# Mutating a minibinder against a Marinomonas MerR regulator

The target, a MerR-family transcriptional regulator from Marinomonas: MYSIKALCDEFGLSRSTLLYYEKMTLIKAPVRNSANYRMYSDKDKQRLAQVCLYRQVGVPVKDILQILDGETHSDRTLLEKQLERINQDILALQAQQTELLKLLKRQEWTSQAKLTKESWSQMLRESGLSEADMWAWHDRFEARFPDEHERFLKDLGMSQREREHVRRRSQHTDPN

The starting binder, 63 residues long: SKKEEKEDLLLYMLVTMRRMARLFLRAIISGGGDDDVIDDYLFFQKTFDKIEKYAERYIKKAQ

Here is the predicted structure of the unmutated complex.
Amino acid sequence: MYSIKALCDEFGLSRSTLLYYEKMTLIKAPVRNSANYRMYSDKDKQRLAQVCLYRQVGVPVKDILQILDGETHSDRTLLEKQLERINQDILALQAQQTELLKLLKRQEWTSQAKLTKESWSQMLRESGLSEADMWAWHDRFEARFPDEHERFLKDLGMSQREREHVRRRSQHTDPN
Amino acid sequence: SKKEEKEDLLLYMLVTMRRMARLFLRAIISGGGDDDVIDDYLFFQKTFDKIEKYAERYIKKAQ
């Protein structure tokens, strides 16, 4: 049996946070000892650990309850939903950063600028990628999205022969 | 100028990378997030972060 202080210390929680979790039924109301203090079982501790895991990655309370108390034990769909939400937020922040970079540039953005094989490769090198990193990029792209990789190589202005070389090498490289 | 052209190419590259991030997100959701898909997603995110930081430094330095 664990005191409220013991659980708060172990999981890095405030008392108010743990009591909030009880109020929201994320953890069950504990038994009380003869002095009327909250006493938590090992099962309560295990459930709190699960609650803390999901809260750390921003899963909504109602979704945690569905995972813990629902008829299905699959949390995959709810974790994938949360991942999508986080990634949409990241993309929105990156779009804001791009707009700020355009404003700092002093000149209007031109959509006529186009990447070539040479400019793409050079920008990757200047960004700190090694030659091995650049080939790993192509290898993973080809393995996951071969049609989109072909389209990307075409958009870089690569000839059919050049595209075939990159794709063939990427299909036969032993990934590590 | 060559400087302005490079700045435009860096911004175009950022837009291209964000399109690719959406492809990976769809693959995770539709194909199930197995370890290989998640590893590829994280690998590309690291690459995008490096390019984004370079572009930010380059455009800011040109001020």

The binder's two helices lie against a mostly helical site. The first runs past the target's Leu101, Leu115, Trp120 and Phe145, while the second meets its Leu129, Trp137, Arg140 and Arg144.

Every structure and effect on binding here is a computational prediction, with nothing measured. Each step mutates the best binder so far, called the reference.

## Step 1: Y12Q

Problem: Which way does predicted affinity move with Y12Q?

Solution: Upward. In the first helix, Tyr12 rests against the target's Trp109, Ala113 and Leu115. Gln12 keeps Leu115 and hydrogen bonds to the Ala113 backbone, suggesting that a flexible polar group suits this loop better than a ring. Y12Q joins the reference.

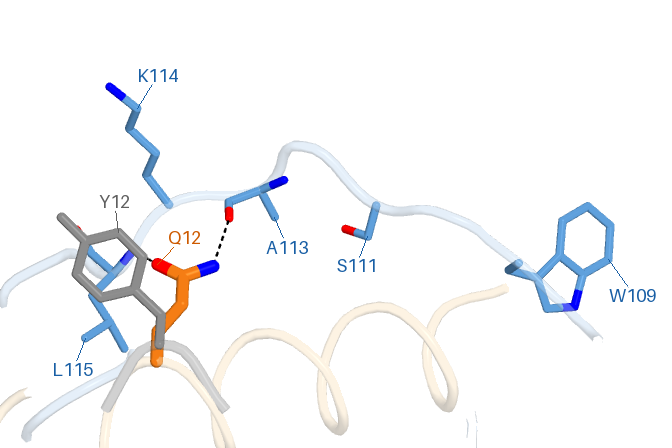
Y12Q beside the target's Trp109, Ala113 and Leu115, with the old side chain gray, the new one orange and target residues blue. Only one of the repeated predictions is pictured each time, with dashes for its possible hydrogen bonds; some don't hold up in repeat predictions, and the text doesn't count them.

## Step 2: E4L and Q12K

Problem: If the reference acquires E4L and Q12K, where would binding go?

Solution: Probably nowhere. Leu4 meets the target's Gln107, where Glu4 only grazed Lys105 and Trp109. Lys12 keeps glutamine's contacts and adds a hydrogen bond to the target's Ser111 backbone. The binder's Asp8 loses its salt bridge to target Lys105, perhaps offsetting these gains. The reference stands.

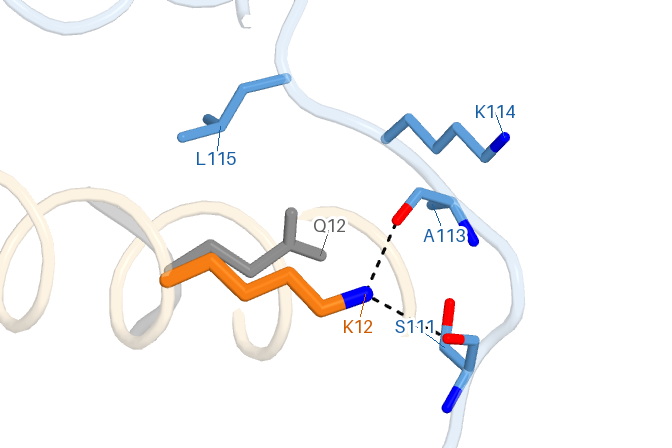
Q12K near the target's Ser111, Ala113 and Leu115.

## Step 3: T47Y

Problem: Judge the T47Y variant: does predicted binding drop?

Solution: No, it holds steady. In the second helix, Thr47 touches the target's Leu129 and Trp137. Tyr47 keeps Leu129 but trades Trp137 for a hydrogen bond to Asp133, apparently an even exchange. Threonine stays.

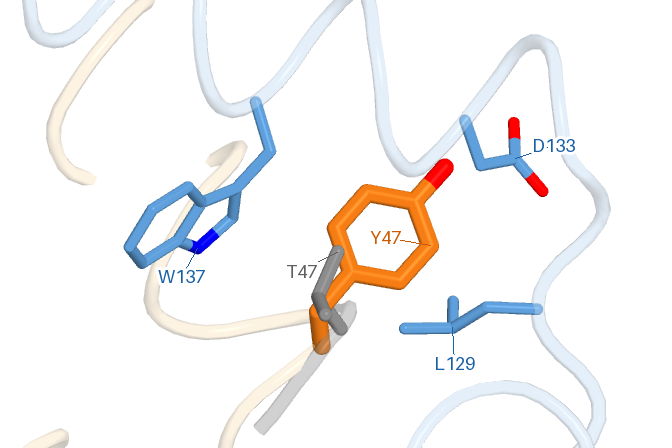
T47Y among the target's Leu129, Asp133 and Trp137.

## Step 4: D8F and R18K

Problem: Would D8F with R18K be expected to raise or lower binding?

Solution: Raise it, most likely. The binder shifts its pose. Where Asp8 paired with the target's Lys105, Phe8 lies against Leu100, Leu101, Leu104 and Trp109, and its backbone hydrogen bonds to Gln97. Arg18 hydrogen bonded to the target's Gln94, Gln97 and Thr98, whereas Lys18 touches Ile90 and forms a salt bridge with Asp89.

Covering greasy surface and pairing charges could both help, so neither mutation gets sole credit. Both are carried forward.

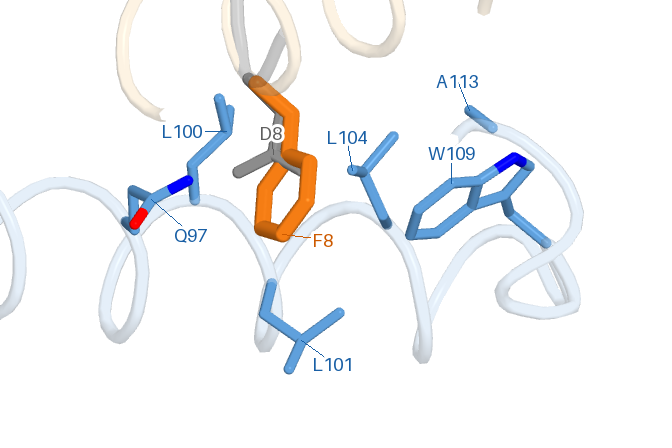
D8F near the target's Gln97, Leu100, Leu101, Leu104 and Trp109, with the old binder laid onto the new pose.

## Step 5: Q12I, V15N, K18G and A27F

Problem: Do Q12I, V15N, K18G and A27F leave predicted binding intact?

Solution: No, they impair it. Ile12 reaches the target's Leu101 but cannot make the hydrogen bond Gln12 now has with Gln97. Gly18 gives up the Asp89 salt bridge, and glycine tends to destabilize helices. Asn15 leaves valine's spot on target Leu93 and hydrogen bonds to Thr98, while Phe27 touches target Phe145 just as alanine did. Several changes could be responsible, and none is kept.

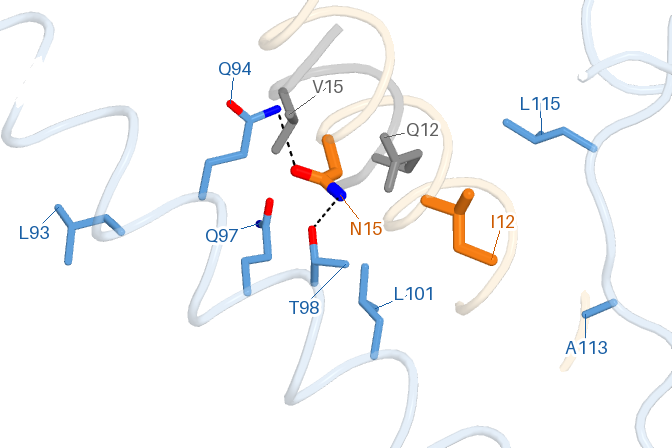
V15N and Q12I near the target's Leu93, Gln97, Thr98, Leu101 and Leu115.

## Step 6: L23M and Y54K

Problem: Is L23M with Y54K modelled as a better, worse or equivalent binder?

Solution: Equivalent. Met23 keeps leucine's contacts with the target's Phe145 and Glu148 and also reaches Phe141. Lys54 only brushes the target's Glu126 and Ser127, losing tyrosine's hydrogen bond to Glu126. A gain may be masking a loss. The reference is unchanged.

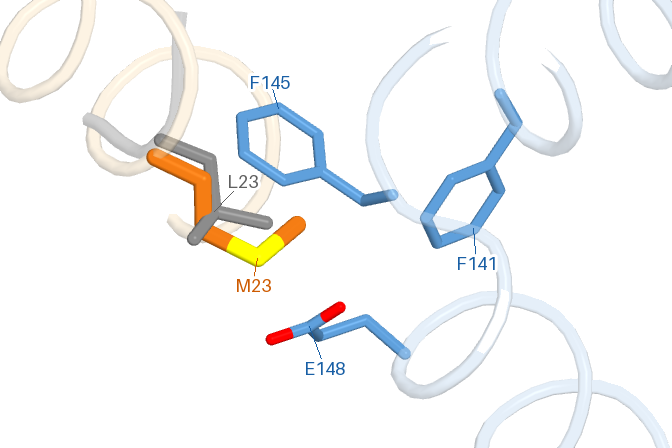
L23M beside the target's Phe141, Phe145 and Glu148.

## Step 7: M20I, L23M, Y41F and F44Y

Problem: Which way does computed affinity move with M20I, L23M, Y41F and F44Y?

Solution: Upward. Ile20 takes over methionine's place against the target's Trp137 and Phe141, and Met23 again reaches Phe141. In the second helix, Tyr41 touched target Val57, whereas Phe41 settles on Leu53 and Ile86. Tyr44 keeps phenylalanine's contact with target Trp137 and adds hydrogen bonds to the backbone of Trp137 and Phe141.

One ring thus sheds a hydroxyl amid hydrophobic neighbors, while the other gains one where it has partners. That may explain the improvement, though no mutation is isolated. All four enter the reference.

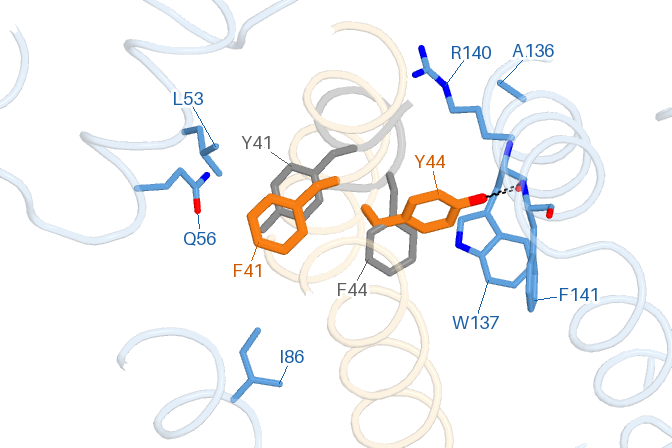
F44Y and Y41F with the target's Leu53, Ile86, Trp137, Arg140 and Phe141.

## Step 8: S30E

Problem: Suppose the reference gains S30E: where would binding go?

Solution: It probably stays flat. Neither serine nor glutamate makes lasting contact with the target from this end of the first helix. Ser30 remains.

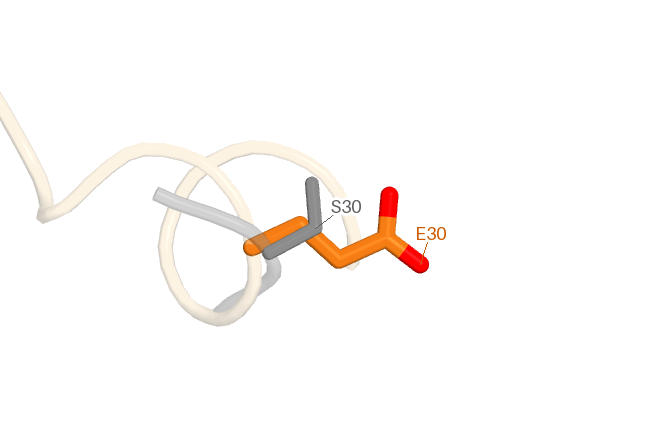
S30E, with no target residue close enough to draw.

## Step 9: E5A, L11F, I20L and V37I

Problem: Judge E5A, L11F, I20L and V37I together: does predicted binding drop?

Solution: Yes, it drops. Ala5 touches the target's Gln112 but loses glutamate's hydrogen bond to Trp109. Phe11 adds the target's Leu93 and Leu100 to leucine's Gln96 and Gln97. Leu20 and Ile37 keep their predecessors' partners. Elsewhere, the binder's Lys6 leaves target Met123. The lost contacts may outweigh the new ones, and the set is discarded.

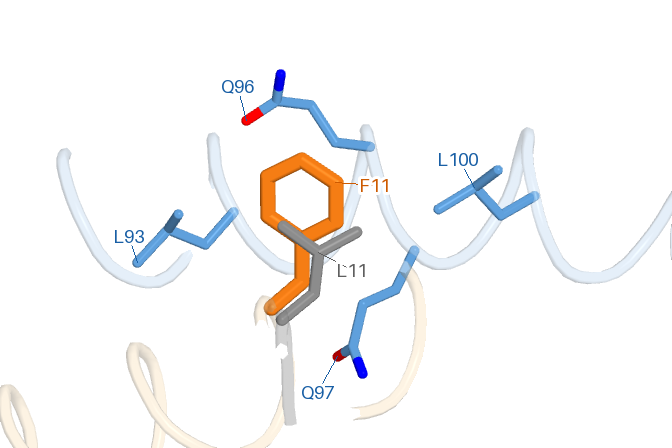
L11F beside the target's Leu93, Gln96, Gln97 and Leu100.

## Step 10: I38V

Problem: Should I38V raise or lower binding?

Solution: Neither, most likely. In the second helix, Ile38 touches the target's Ala49 and Leu53. The shorter valine keeps only Leu53, so the Ala49 contact seems dispensable. Isoleucine is retained.

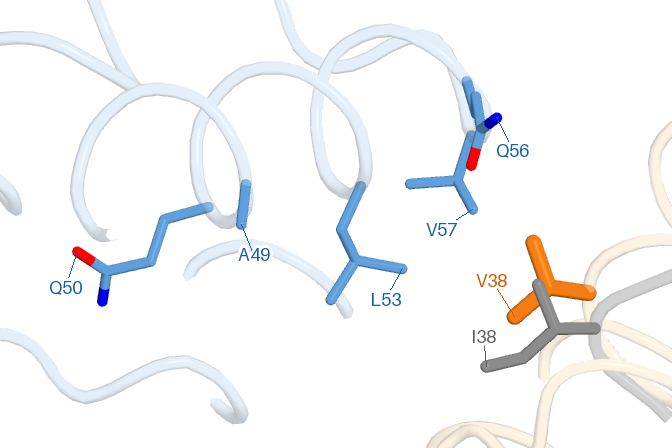
I38V near the target's Ala49 and Leu53.

## Step 11: E5K, E7D, Q12N and T47F

Problem: Does modelled binding survive E5K, E7D, Q12N and T47F intact?

Solution: No, it suffers badly. Lys5 still touches the target's Trp109 but loses the hydrogen bond. Asp7, like glutamate, only skims target Leu100. Asn12 keeps glutamine's partners and adds a bond to the target's Ala113 backbone, while Phe47 adds target Asp133 to threonine's contacts. These modest changes do not explain so large a fall. The reference stands.

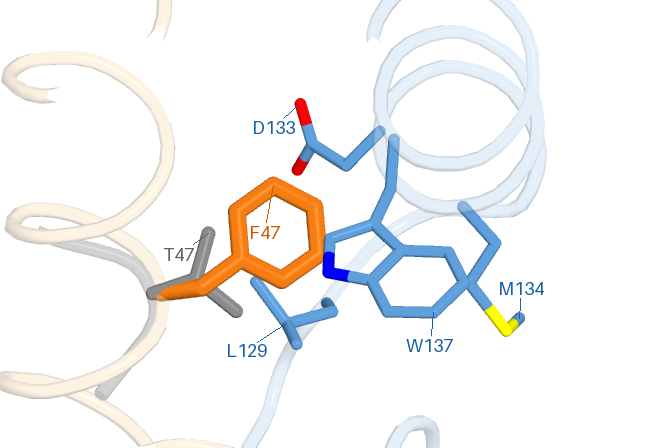
T47F among the target's Leu129, Asp133 and Trp137.

## Step 12: M17I and F24L

Problem: Do M17I and F24L make a better, worse or equivalent predicted binder?

Solution: A much worse one. Met17 spans the target's Trp120 and Trp137, but Ile17 reaches only Trp120. Leu24 still meets the target's Arg144 and Phe145, though without a flat ring to lay against them. Looser packing in this aromatic patch is a plausible cause. Both are rejected.

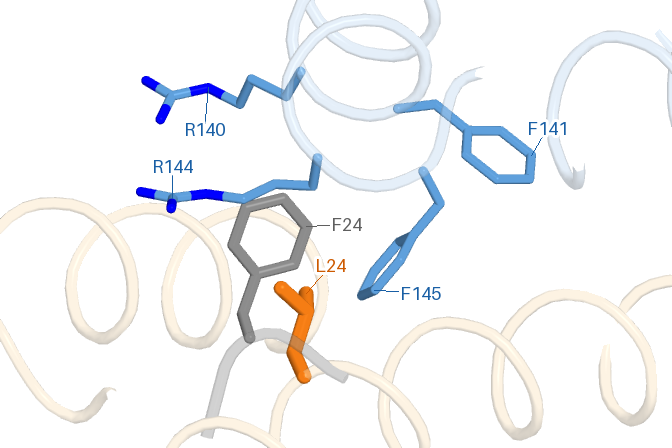
F24L beside the target's Arg144 and Phe145.

## Step 13: Y54K

Problem: Which way does predicted affinity move with Y54K alone?

Solution: Sharply downward. Late in the second helix, Tyr54 rests on the target's Glu126 and Ser127 and hydrogen bonds to Glu126. Lys54 merely touches Glu126, forming no salt bridge despite the opposite charge. The binder's Gln12 also loses its bond to target Gln97.

The same mutation was tolerated alongside L23M in step 6, so its cost seems to depend on the surrounding sequence. Tyrosine stays.

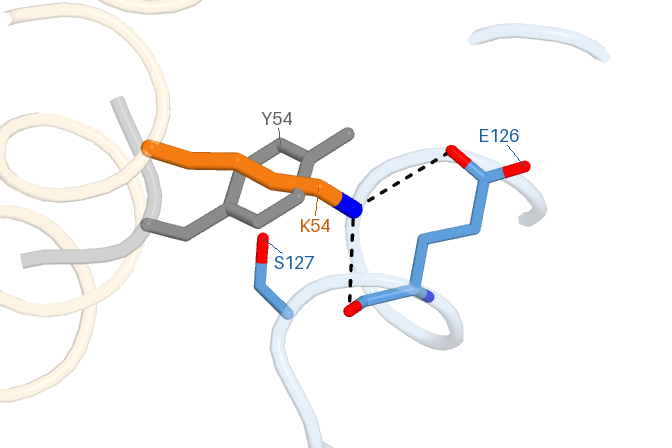
Y54K near the target's Glu126 and Ser127.

## Step 14: F8I and Y54K

Problem: If the reference takes on F8I and Y54K, where would binding go?

Solution: Far downward, most likely. Ile8 keeps the target's Leu100 and gains Ala113, but loses phenylalanine's hold on Gln97. Lys54 again lacks the hydrogen bond to target Glu126. Since Y54K alone produces a large fall, this says little about isoleucine. Neither is adopted.

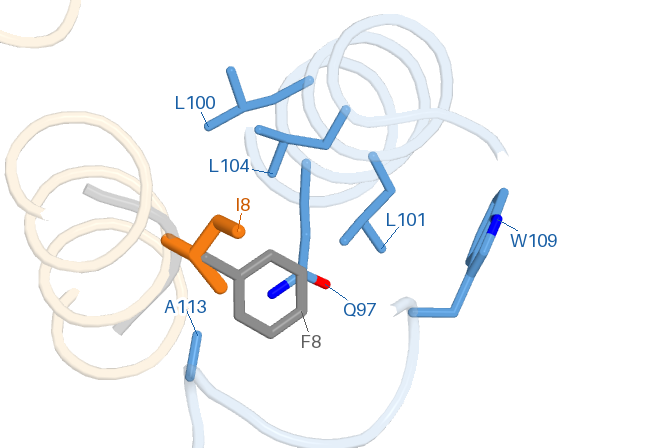
F8I near the target's Gln97, Leu100 and Ala113.

## Step 15: R19Q

Problem: Judge R19Q: does computed binding drop?

Solution: No, it stays level. Arginine and glutamine both sit at the fringe of the target's Ile90 and Gln94, so the charge here appears unimportant. Arg19 remains.

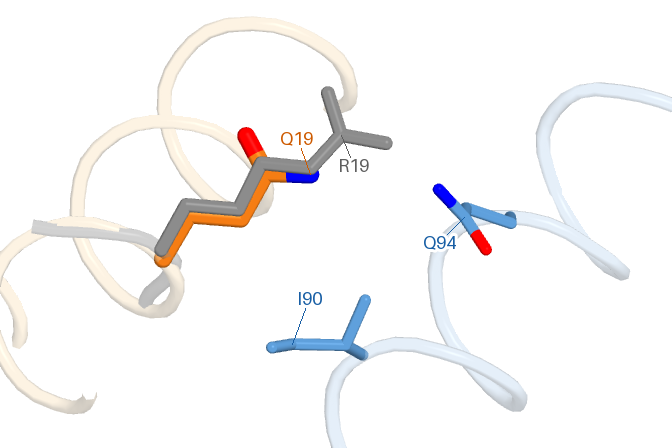
R19Q near the target's Ile90 and Gln94.

## Step 16: D39W

Problem: Would D39W be expected to strengthen or weaken binding?

Solution: Probably neither. In the second helix, Asp39 sits near the target's Glu10, a like charge. Trp39 removes that pairing, hydrogen bonds to Glu10 and touches the target's Lys45 and Arg140. The contacts look better and do not explain the flat result. The reference keeps aspartate.

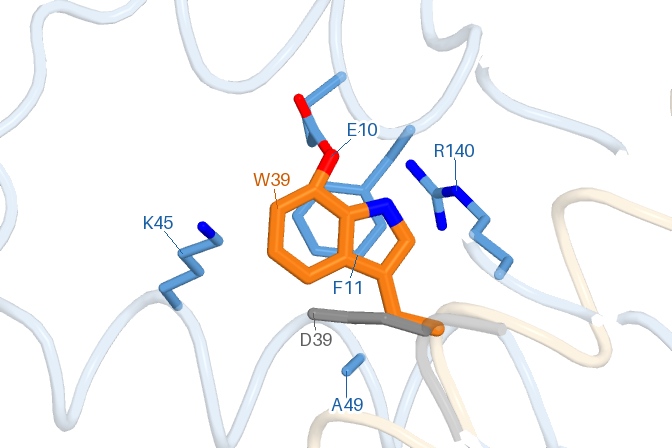
D39W among the target's Glu10, Lys45 and Arg140.

## Step 17: M17I, I20V, L25M and Y54K

Problem: Do M17I, I20V, L25M and Y54K preserve predicted binding?

Solution: No, they weaken it greatly. The pose shifts, and Met25 loses leucine's contacts with the target's Gln82 and Leu83. Val20 keeps the target's Trp137 and Phe141, but Ile17 misses Trp137, and Lys54 lacks the Glu126 hydrogen bond. Y54K could account for the fall by itself. Nothing is carried forward.

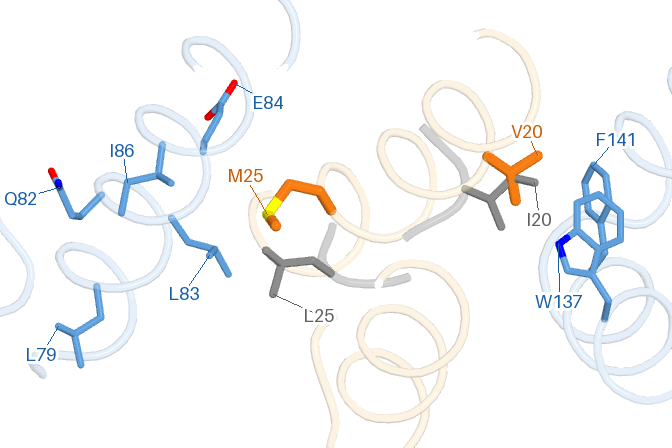
L25M and I20V with the target's Gln82, Leu83, Trp137 and Phe141.

## Step 18: V15I and M17I

Problem: Is V15I with M17I a better, worse or equivalent binder in the model?

Solution: Equivalent. Ile15 adds the target's Gln94 to valine's Leu93. This time Ile17 reaches both target Trp120 and Trp137, as methionine does. That hints that spanning both rings matters, although steps 12 and 17 carried other suspect mutations. The reference stands.

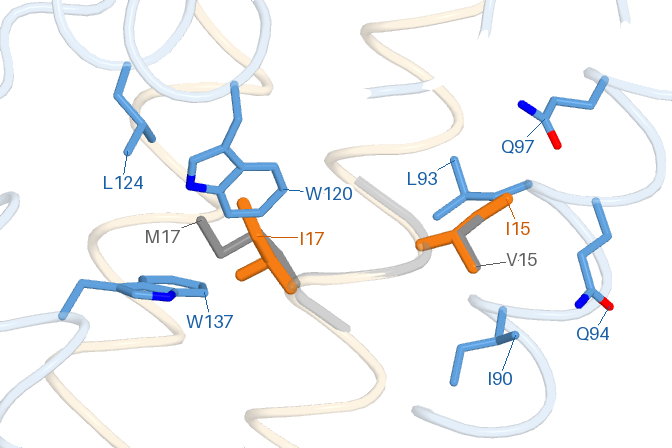
V15I and M17I with the target's Leu93, Gln94, Trp120 and Trp137.

## What this target wants

The best design comes from step 7 and carries D8F, Y12Q, R18K, M20I, L23M, Y41F and F44Y. It is predicted to bind far better than the start, with a confidently modelled interface.

Its sequence: SKKEEKEFLLLQMLVTMKRIARMFLRAIISGGGDDDVIDDFLFYQKTFDKIEKYAERYIKKAQ

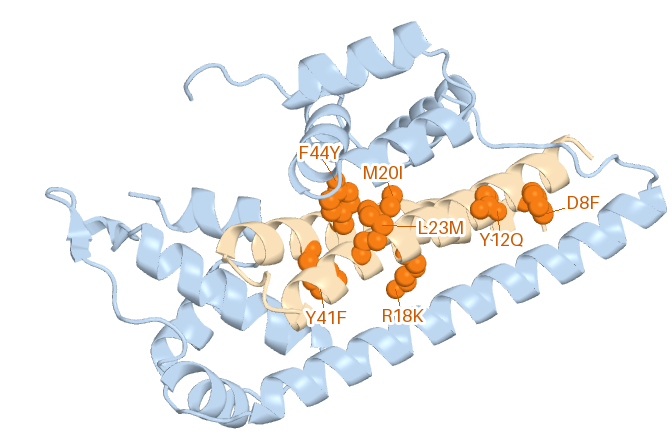
The final complex, with the target pale blue, the binder pale orange and side chains that differ from the start as orange spheres.

The predictions favor hydrophobic side chains at binder positions 17, 20, 23 and 24, covering the target's Trp120, Trp137, Phe141 and Phe145. They also favor designs with Phe8 against target Leu100 and Phe41 against target Leu53 and Ile86.

Among polar contacts, they favor a hydrogen-bonding residue such as glutamine at binder position 12, Lys18 opposite target Asp89, Tyr44 reaching the target's backbone, and Tyr54 bonded to target Glu126. Only Gln12 and Tyr54 are supported by single mutations; the rest are inferred from groups.

The clearest thing to avoid in this design is lysine at 54. More tentatively, the predictions disfavor losing the ring at 24, the salt bridge at 18 or Glu5's hydrogen bond to target Trp109. Binder positions 19, 30, 38 and 39 tolerate the changes tried, and extra contacts alone do not guarantee better predicted binding.